The target is a bacterial DUF2007 domain-containing protein.

Target sequence: MATSRGDDELVELAVAPNEVVAALWRGVLEEAGIPVLVKVLGLGHAYWSTFAAEHALYVRRRDSARARELLEALETEP

Starting antibody Fv, with heavy (HC) and light (LC) chains each numbered sequentially: VH: EVQLVQSGAEVKKPGESLKISCKGSGYNFDLSSIGWVRQMPGKGLEWMGMINTYNLNTYYSEKFKVQVTISADKSISTAYLQWSSLKASDTAMYYCARGLMWRQSVYKYWGQGTLVTVSS VL: DIVMTQTPLSLSVTPGQPASISCRSSQSLLSDNGISYLHWYLQKPGQSPQLLIYEASIRASGVPDRFSGSGSGTDFTLKISRVEAEDVGVYYCMQTLQLPYTFGQGTKVEIK

Computed backbone of the complex, before any changes:
């Protein structure tokens, strides 16, 4: 048993407001070796969607902590 | 660094108008939302509403919907909270907050607050 | 609106001792995506609120590991393993599963 089933489960990491931001975040994560699944969302998202064509990014649970750190680092980039 | 800097304290009389500001810096203002939170003296936090700074759509808590206007000016990275006619019960501290870029509803960054005092 | 209920509303703790704050929501905060949209903030005296824990259990960057969050659905707990003087202030839980977002009433933590 190499990993538990929970570690390979895809979890929602982030919701990008548009496809440009989604591509940016996906690129950062994939450059760091983290596989990303991107789904285009419809209306009715948890915080009431006000964006056109929101994109949810999913990563494996084992990658979620590191993925969050990488995205958090982008928050401070000028 | 990400910063939210709010306009200074205000002392007003009932019936006067007021517009307070929240200027964001150190990030792309258009890619996040700004929420407004009220704290009446000695009381807890109340969420008032928010603005999506990408498309300028707003949402208001029902309690505040007819009492305030939320707006933004993307050209100067600034969100606003505005009253057309202040009441004494509007006396409170007002905070703006910005979510994590990747999870907008999680308020990581907060302004320093704007104290609004409305008295006769 | 989702009602958030914190207990206790006030807590007096000896330095170095643990503290525990409960937050209960009037409906489940667990989304279909497996995330509980429950967050914890601390407002120190005279300061703006600061994020401690988000999505029930994830510590925000820069938050000491003596803070931990747990729970799912409707019952959530913030724990401080060893309270320090800098931890005094009012702790709020906040739900962001649905609009309007709502806070708990706050829990004031003081040092004995």
């Amino acid at each position: 048993m190499a990993t538990s089933r929970g570690d390979d489960e895809l979890v929602e990491l982030a919701v990008a407001p548009n496809e440009v931001v989604a591509a940016l975040w996906r690129g950062v994560l994939e450059e760091a070796g983290i596989p990303v699944l991107v789904k285009v969302l419809g209306l009715g998202h948890a915080y009431w969607s006000t964006f056109a064509a929101e994109h949810a990014l999913y990563v494996r649970r084992r990658d979620s902590a590191r993925a969050r750190e990488l995205l958090e680092a982008l928050e401070t980039e000028p | 660094e990400v910063q939210l800097v709010q306009s200074g304290a205000e002392v007003k009389k009932p019936g006067e108008s007021l517009k307070i500001s929240c200027k964001g810096s150190g990030y792309n203002f258009d890619l996040s939302s700004i929420g407004w939170v009220r704290q009446m003296p000695g009381k807890g936090l109340e969420w008032m509403g928010m603005i999506n700074t990408y498309n300028l759509n707003t949402y208001y808590s029902e309690k505040f919907k007819v009492q305030v206007t939320i707006s933004a000016d993307k050209s100067i990275s600034t969100a606003y909270l505005q009253w057309s006619s202040l009441k004494a019960s509007d006396t409170a501290m007002y905070y703006c907050a910005r979510g994590l870029m990747w999870r907008q509803s999680v308020y990581k960054y907060w302004g320093q607050g704007t104290l609004v005092t409305v008295s006769s | 609106d989702i009602v958030m209920t914190q207990t206790p509303l006030s807590l007096s703790v000896t330095p170095g001792q643990p503290a525990s704050i409960s937050c209960r929501s009037s409906q489940s905060l667990l989304s279909d995506n497996g995330i509980s949209y429950l967050h914890w903030y601390l407002q120190k005296p005279g300061q703006s609120p600061q994020l401690l824990i988000y999505e029930a259990s994830i510590r925000a960057s820069g938050v000491p590991d003596r803070f931990s969050g747990s729970g799912s659905g409707t019952d959530f707990t913030l724990k401080i393993s060893r309270v320090e003087a800098e931890d005094v202030g009012v702790y709020y839980c906040m739900q962001t599963l649905q609009l309007p977002y709502t806070f708990g009433q706050g829990t004031k933590v003081e040092i004995k």

All structures here are models, and the effects on binding are computed estimates that no experiment has tested.

## Variant 1: LC T96I and LC L99I

Both changes sit in CDR-L3, where LC L99 rests against target Y47 and LC T96 has no regular partner. Computed binding is essentially unchanged, so the starting design remains the current lead. The variant cannot be placed reliably on the target, leaving the role of either isoleucine unknown.

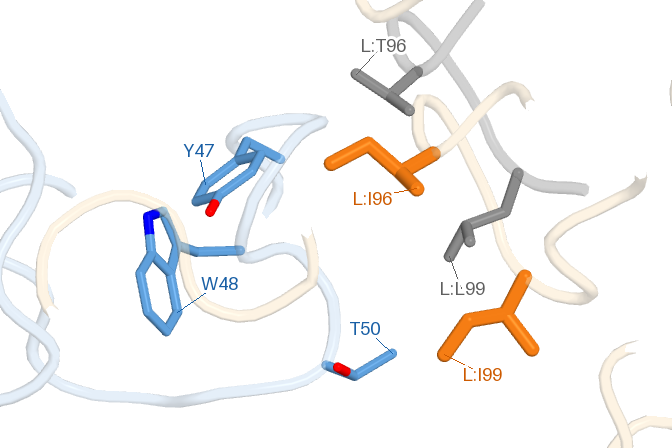
LC L99I and T96I near target Y47, W48 and T50, with old side chains gray, new ones orange and target residues blue. In every panel, a dashed line is a polar contact in that particular model; the text counts only contacts that most of the models share.

## Variant 2: HC W102V and LC Y101L

HC W102 in CDR-H3 lies against target A14, W25, R68 and L71, and its backbone hydrogen-bonds to that of target V15. LC Y101 in CDR-L3 makes no consistent contact. The pair ranks about level with the current lead and is not kept. The tryptophan's contacts would suggest a penalty, and without a dependable model its absence is unexplained.

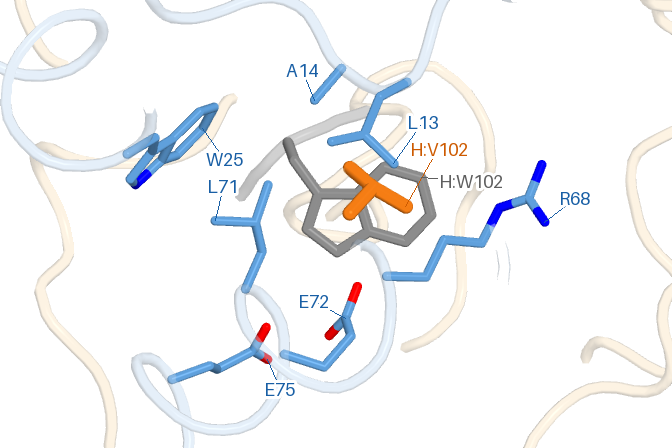
HC W102V among target A14, W25, R68 and L71.

## Variant 3: HC Y27R and HC L100K

HC Y27 in CDR-H1 and HC L100 in CDR-H3 each graze target E75. The calculation disfavors making them basic. Positive charge near a glutamate looks attractive, but the original side chains may help support their loops. The modeled complex is too uncertain to check this.

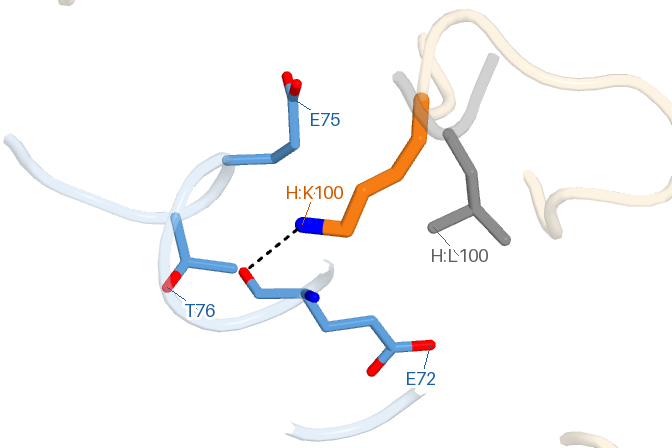
HC L100K beside target E72, E75 and T76.

## Variant 4: HC G26E and LC N33I

HC G26 in CDR-H1 brushes target E75 and E77, while LC N33 in CDR-L1 sits against target E12 and hydrogen-bonds to it. Computed binding goes down. No trustworthy geometry emerges, but either change could be responsible: glutamate brings negative charge toward two acids, and an isoleucine side chain cannot hydrogen-bond.

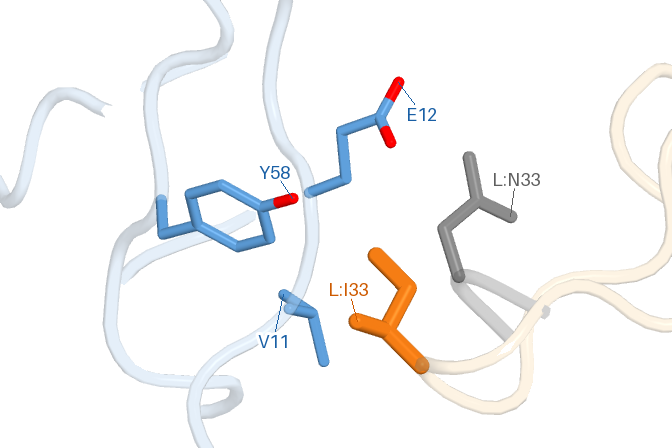
LC N33I with target V11, E12 and Y58.

## Variant 5: HC R103T and LC Y54W

HC R103 in CDR-H3 forms a salt bridge with target E12 and hydrogen-bonds to the backbone of target E12 and L13. LC Y54, in the framework, only skims target R68. This variant ranks lower than the current lead. Its placement is uncertain, but threonine lacks both the charge and the reach of arginine, which is a plausible cost.

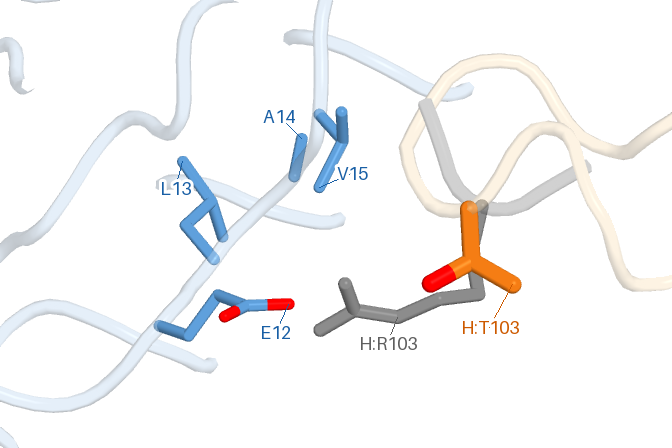
HC R103T alongside target E12, L13, A14 and V15.

## Variant 6: HC L100S and HC R103W

Within CDR-H3, these changes replace HC L100, in marginal contact with target E75, and HC R103, the partner of target E12 and L13. The combination is computed to be unfavorable. There is again no reliable structure, though the result suggests that bulk cannot stand in for arginine's polar interactions. Losing the leucine may also matter.

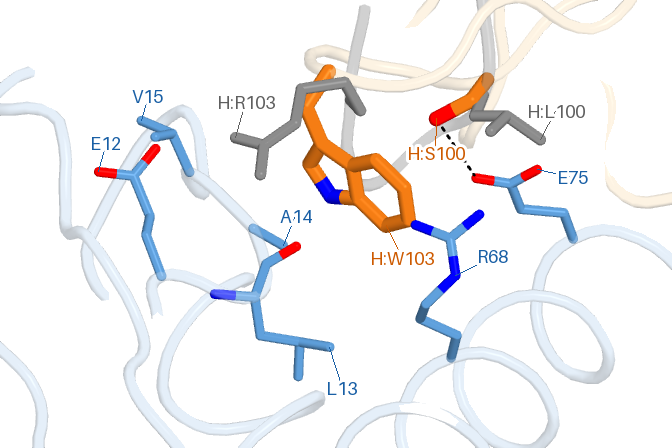
HC R103W and L100S with target E12, L13, R68 and E75.

## Variant 7: HC N28K and HC Q104M

Neither HC N28 in CDR-H1 nor HC Q104 in CDR-H3 engages the target consistently. With both replaced, computed binding goes up, and the variant becomes the current lead.

HC K28 hydrogen-bonds to the backbone of target L74, near a helix end where exposed carbonyls and neighboring acids should suit a lysine. HC M104 has no stable partner in this model. The antibody also shifts: HC Y54 now meets target P17 and hydrogen-bonds to target N18, HC M101 reaches target L74, and HC W102 leaves target R68. The gain could come from either change or from this reseating.

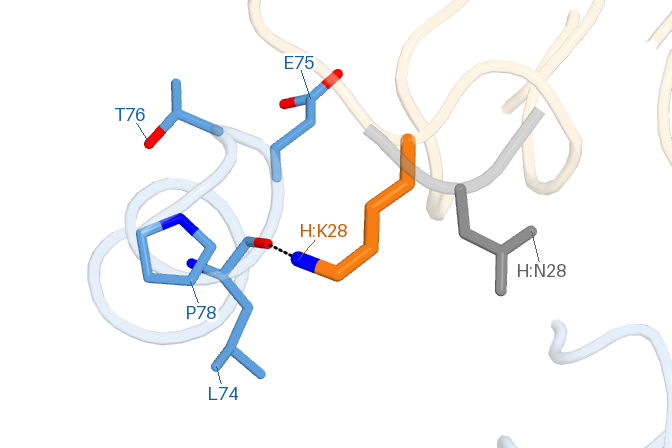
HC N28K near target L74, E75, T76 and P78.

## Variant 8: HC G99S and LC S31Y

HC G99 in CDR-H3 lightly touches target E75, and LC S31 in CDR-L1 has no lasting contact. The calculation strongly favors the pair, and both changes join the current lead.

LC Y31 hydrogen-bonds to the backbone of target H45, probably because tyrosine carries its hydroxyl much farther than serine. HC S99 still only grazes target E75, although HC Y109 now settles against that residue. The new tyrosine is the more visible explanation, but HC S99 could contribute by shaping its loop.

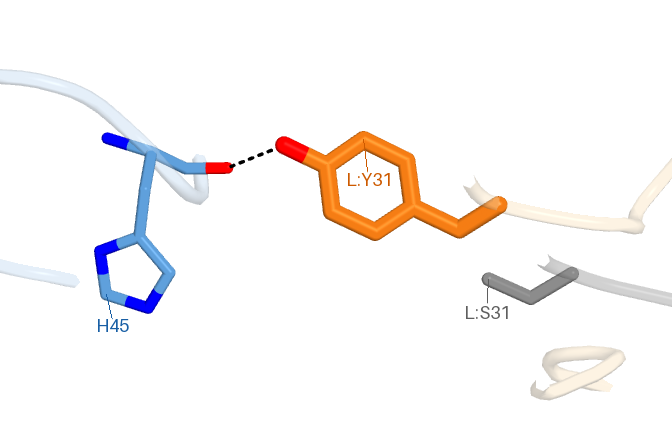
LC S31Y with target H45.

## Variant 9: HC R98D and LC L99Q

HC R98 in CDR-H3 lies against target E75 in a salt bridge, while LC L99 in CDR-L3 now just brushes target Y47. The variant ranks worse and is dropped. HC D98 holds no contact, and LC Q99 scarcely reaches target W48. The likely cost is the charge reversal, which removes an ion pair and puts an acid near an acidic surface.

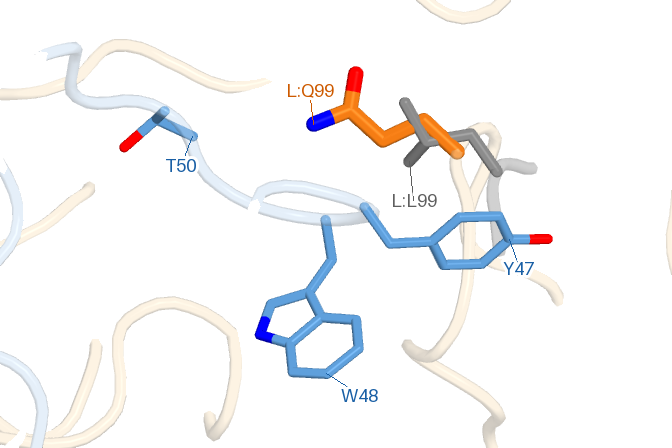
LC L99Q near target Y47, W48 and T50.

## Variant 10: HC L100A and HC W102F

In the current lead's CDR-H3, HC L100 skims target E75, and HC W102 nestles among target A14, W25, L71 and E72 while keeping its backbone bond to target V15. Computed binding goes down sharply.

The complex cannot be modeled with confidence. Shrinking both side chains may leave this site underfilled or loosen the loop. Since valine at HC 102 was tolerated in variant 2, any need for the large ring seems to depend on the surrounding sequence.

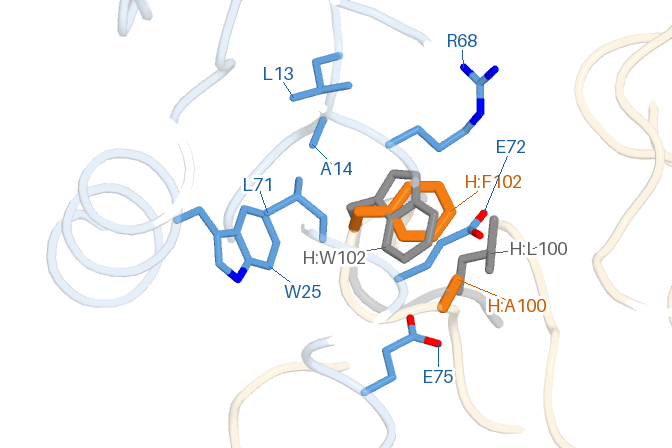
HC W102F and L100A with target A14, W25, L71, E72 and E75.

## Variant 11: HC L31I and HC S105Y

HC L31 in CDR-H1 leans on target P17, and HC S105 in CDR-H3 makes glancing contact with target W48. This variant ranks higher and takes over as the current lead.

HC I31 spans target P17 and V21, and HC Y105 lies against target Y47. Elsewhere, HC F29 picks up target L24 and L74 and HC K28 picks up target E77, while HC Y109 loses target E75. Fuller coverage of nonpolar surface probably explains the gain, though the two changes cannot be credited separately.

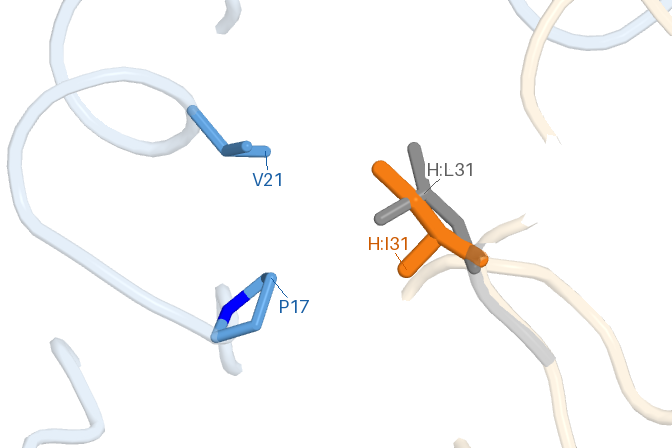
HC L31I beside target P17 and V21.

## Variant 12: HC K28N and HC Y54W

HC K28 in CDR-H1 now runs along target T76 and E77, with a main-chain hydrogen bond to target E75. HC Y54 in CDR-H2 touches target P17 and F51 and hydrogen-bonds to target N18. Replacing them is computed to be highly unfavorable.

The restored HC N28 disengages, and HC W54 retains only target P17. New contacts from HC Y109 to target E75 and from LC Y31 to target H45 apparently cannot offset the losses at two separate patches.

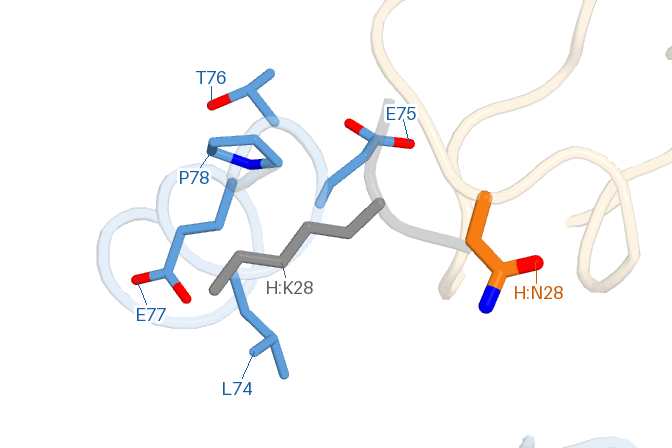
HC K28N with target residues L74 through P78.

## Variant 13: HC Y59I and LC I35N

HC Y59 in CDR-H2 rests on target T50, and LC I35 in CDR-L1 on target E12. The variant ranks far below the current lead. HC I59 no longer holds the target, and LC N35 hardly meets target E12. Close packing seems to matter at one or both sites, and a polar side chain is not automatically the better neighbor for a glutamate.

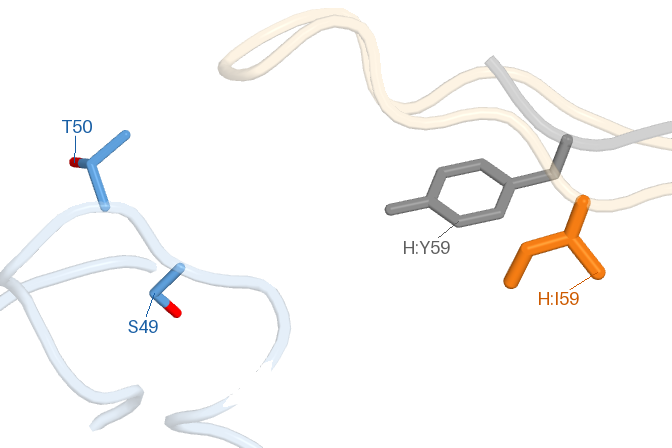
HC Y59I near target S49 and T50.

## Variant 14: HC Y54T and HC W102N

Small polar residues replace two aromatics: HC Y54 in CDR-H2, which engages target P17, N18 and F51, and HC W102 in CDR-H3, which engages target A14, V15, W25, L71 and E72. The calculation strongly disfavors the result. No dependable structure is available, but losing ring surface at two sites together is a reasonable explanation.

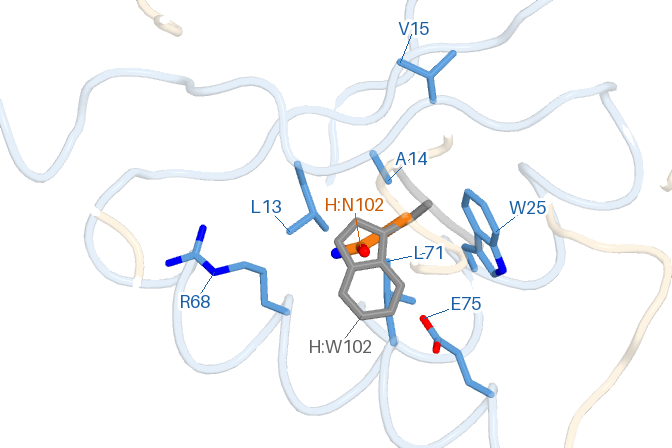
HC W102N among target A14, V15, W25 and L71.

## Variant 15: HC G26R and HC F29V

In CDR-H1, HC G26 shares a backbone hydrogen bond with target E77, and HC F29 covers target L24 and L74. Computed binding stays about the same, and the current lead stands. HC R26 merely brushes target P78, and HC V29 does likewise with target L74 and E75. These thinner contacts do not explain the level result.

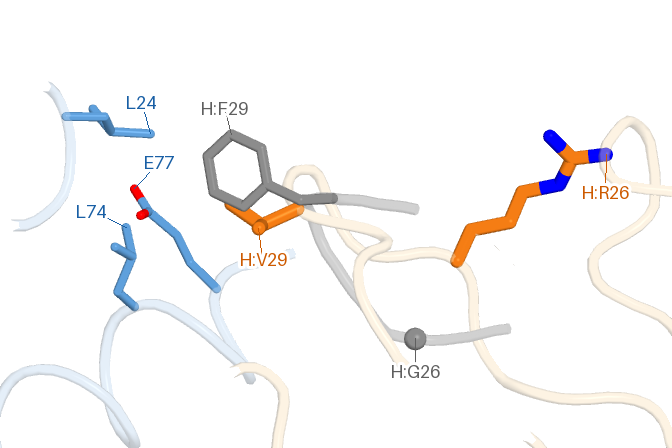
HC F29V and G26R with target L24, L74 and E77.

## The final design

Variant 11 ranks best overall, with predicted binding far better than the start and a confidently modeled interface. It carries HC N28K, L31I, G99S, Q104M and S105Y, together with LC S31Y.

Final sequence: VH: EVQLVQSGAEVKKPGESLKISCKGSGYKFDISSIGWVRQMPGKGLEWMGMINTYNLNTYYSEKFKVQVTISADKSISTAYLQWSSLKASDTAMYYCARSLMWRMYVYKYWGQGTLVTVSS VL: DIVMTQTPLSLSVTPGQPASISCRSSQSLLYDNGISYLHWYLQKPGQSPQLLIYEASIRASGVPDRFSGSGSGTDFTLKISRVEAEDVGVYYCMQTLQLPYTFGQGTKVEIK

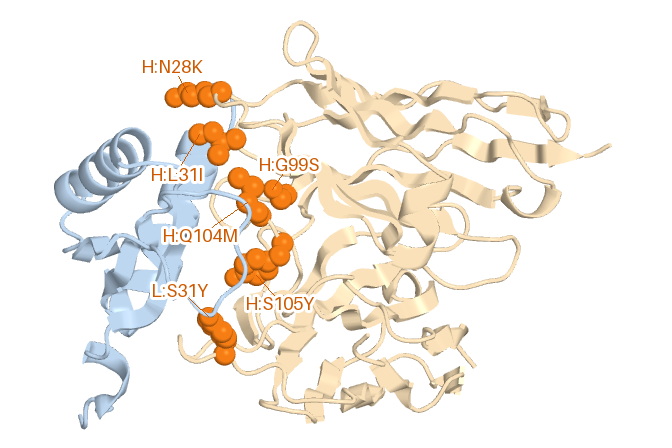
The whole final complex, with the target pale blue, the binder pale orange and side chains that differ from the start as orange spheres.

## What this target wants

The predictions favor basic residues facing the target's glutamates: HC R98 at target E75, HC R103 at target E12, and HC K28 along target E75 to E77. Target E12 also suits a hydrogen-bonding side chain at LC 33 and a nonpolar one at LC 35.

Elsewhere they favor aromatic and hydrophobic coverage. HC M101 and W102 occupy the surface around target W25, L71 and L74, and HC I31 covers target P17 and V21. The target loop from H45 to F51 is met by HC M104 and by tyrosines at HC 54, HC 59, HC 105 and LC 31, a residue type that offers reach, a ring and a hydroxyl.

The calculations argue against acids near target E75 and E77, replacing either arginine, and giving up HC Y54 or Y59. HC L100 and W102 are safest retained, although one variant tolerates valine at HC 102, while HC F29 appears more forgiving. Because every variant pairs two changes, these preferences for individual positions remain inferences.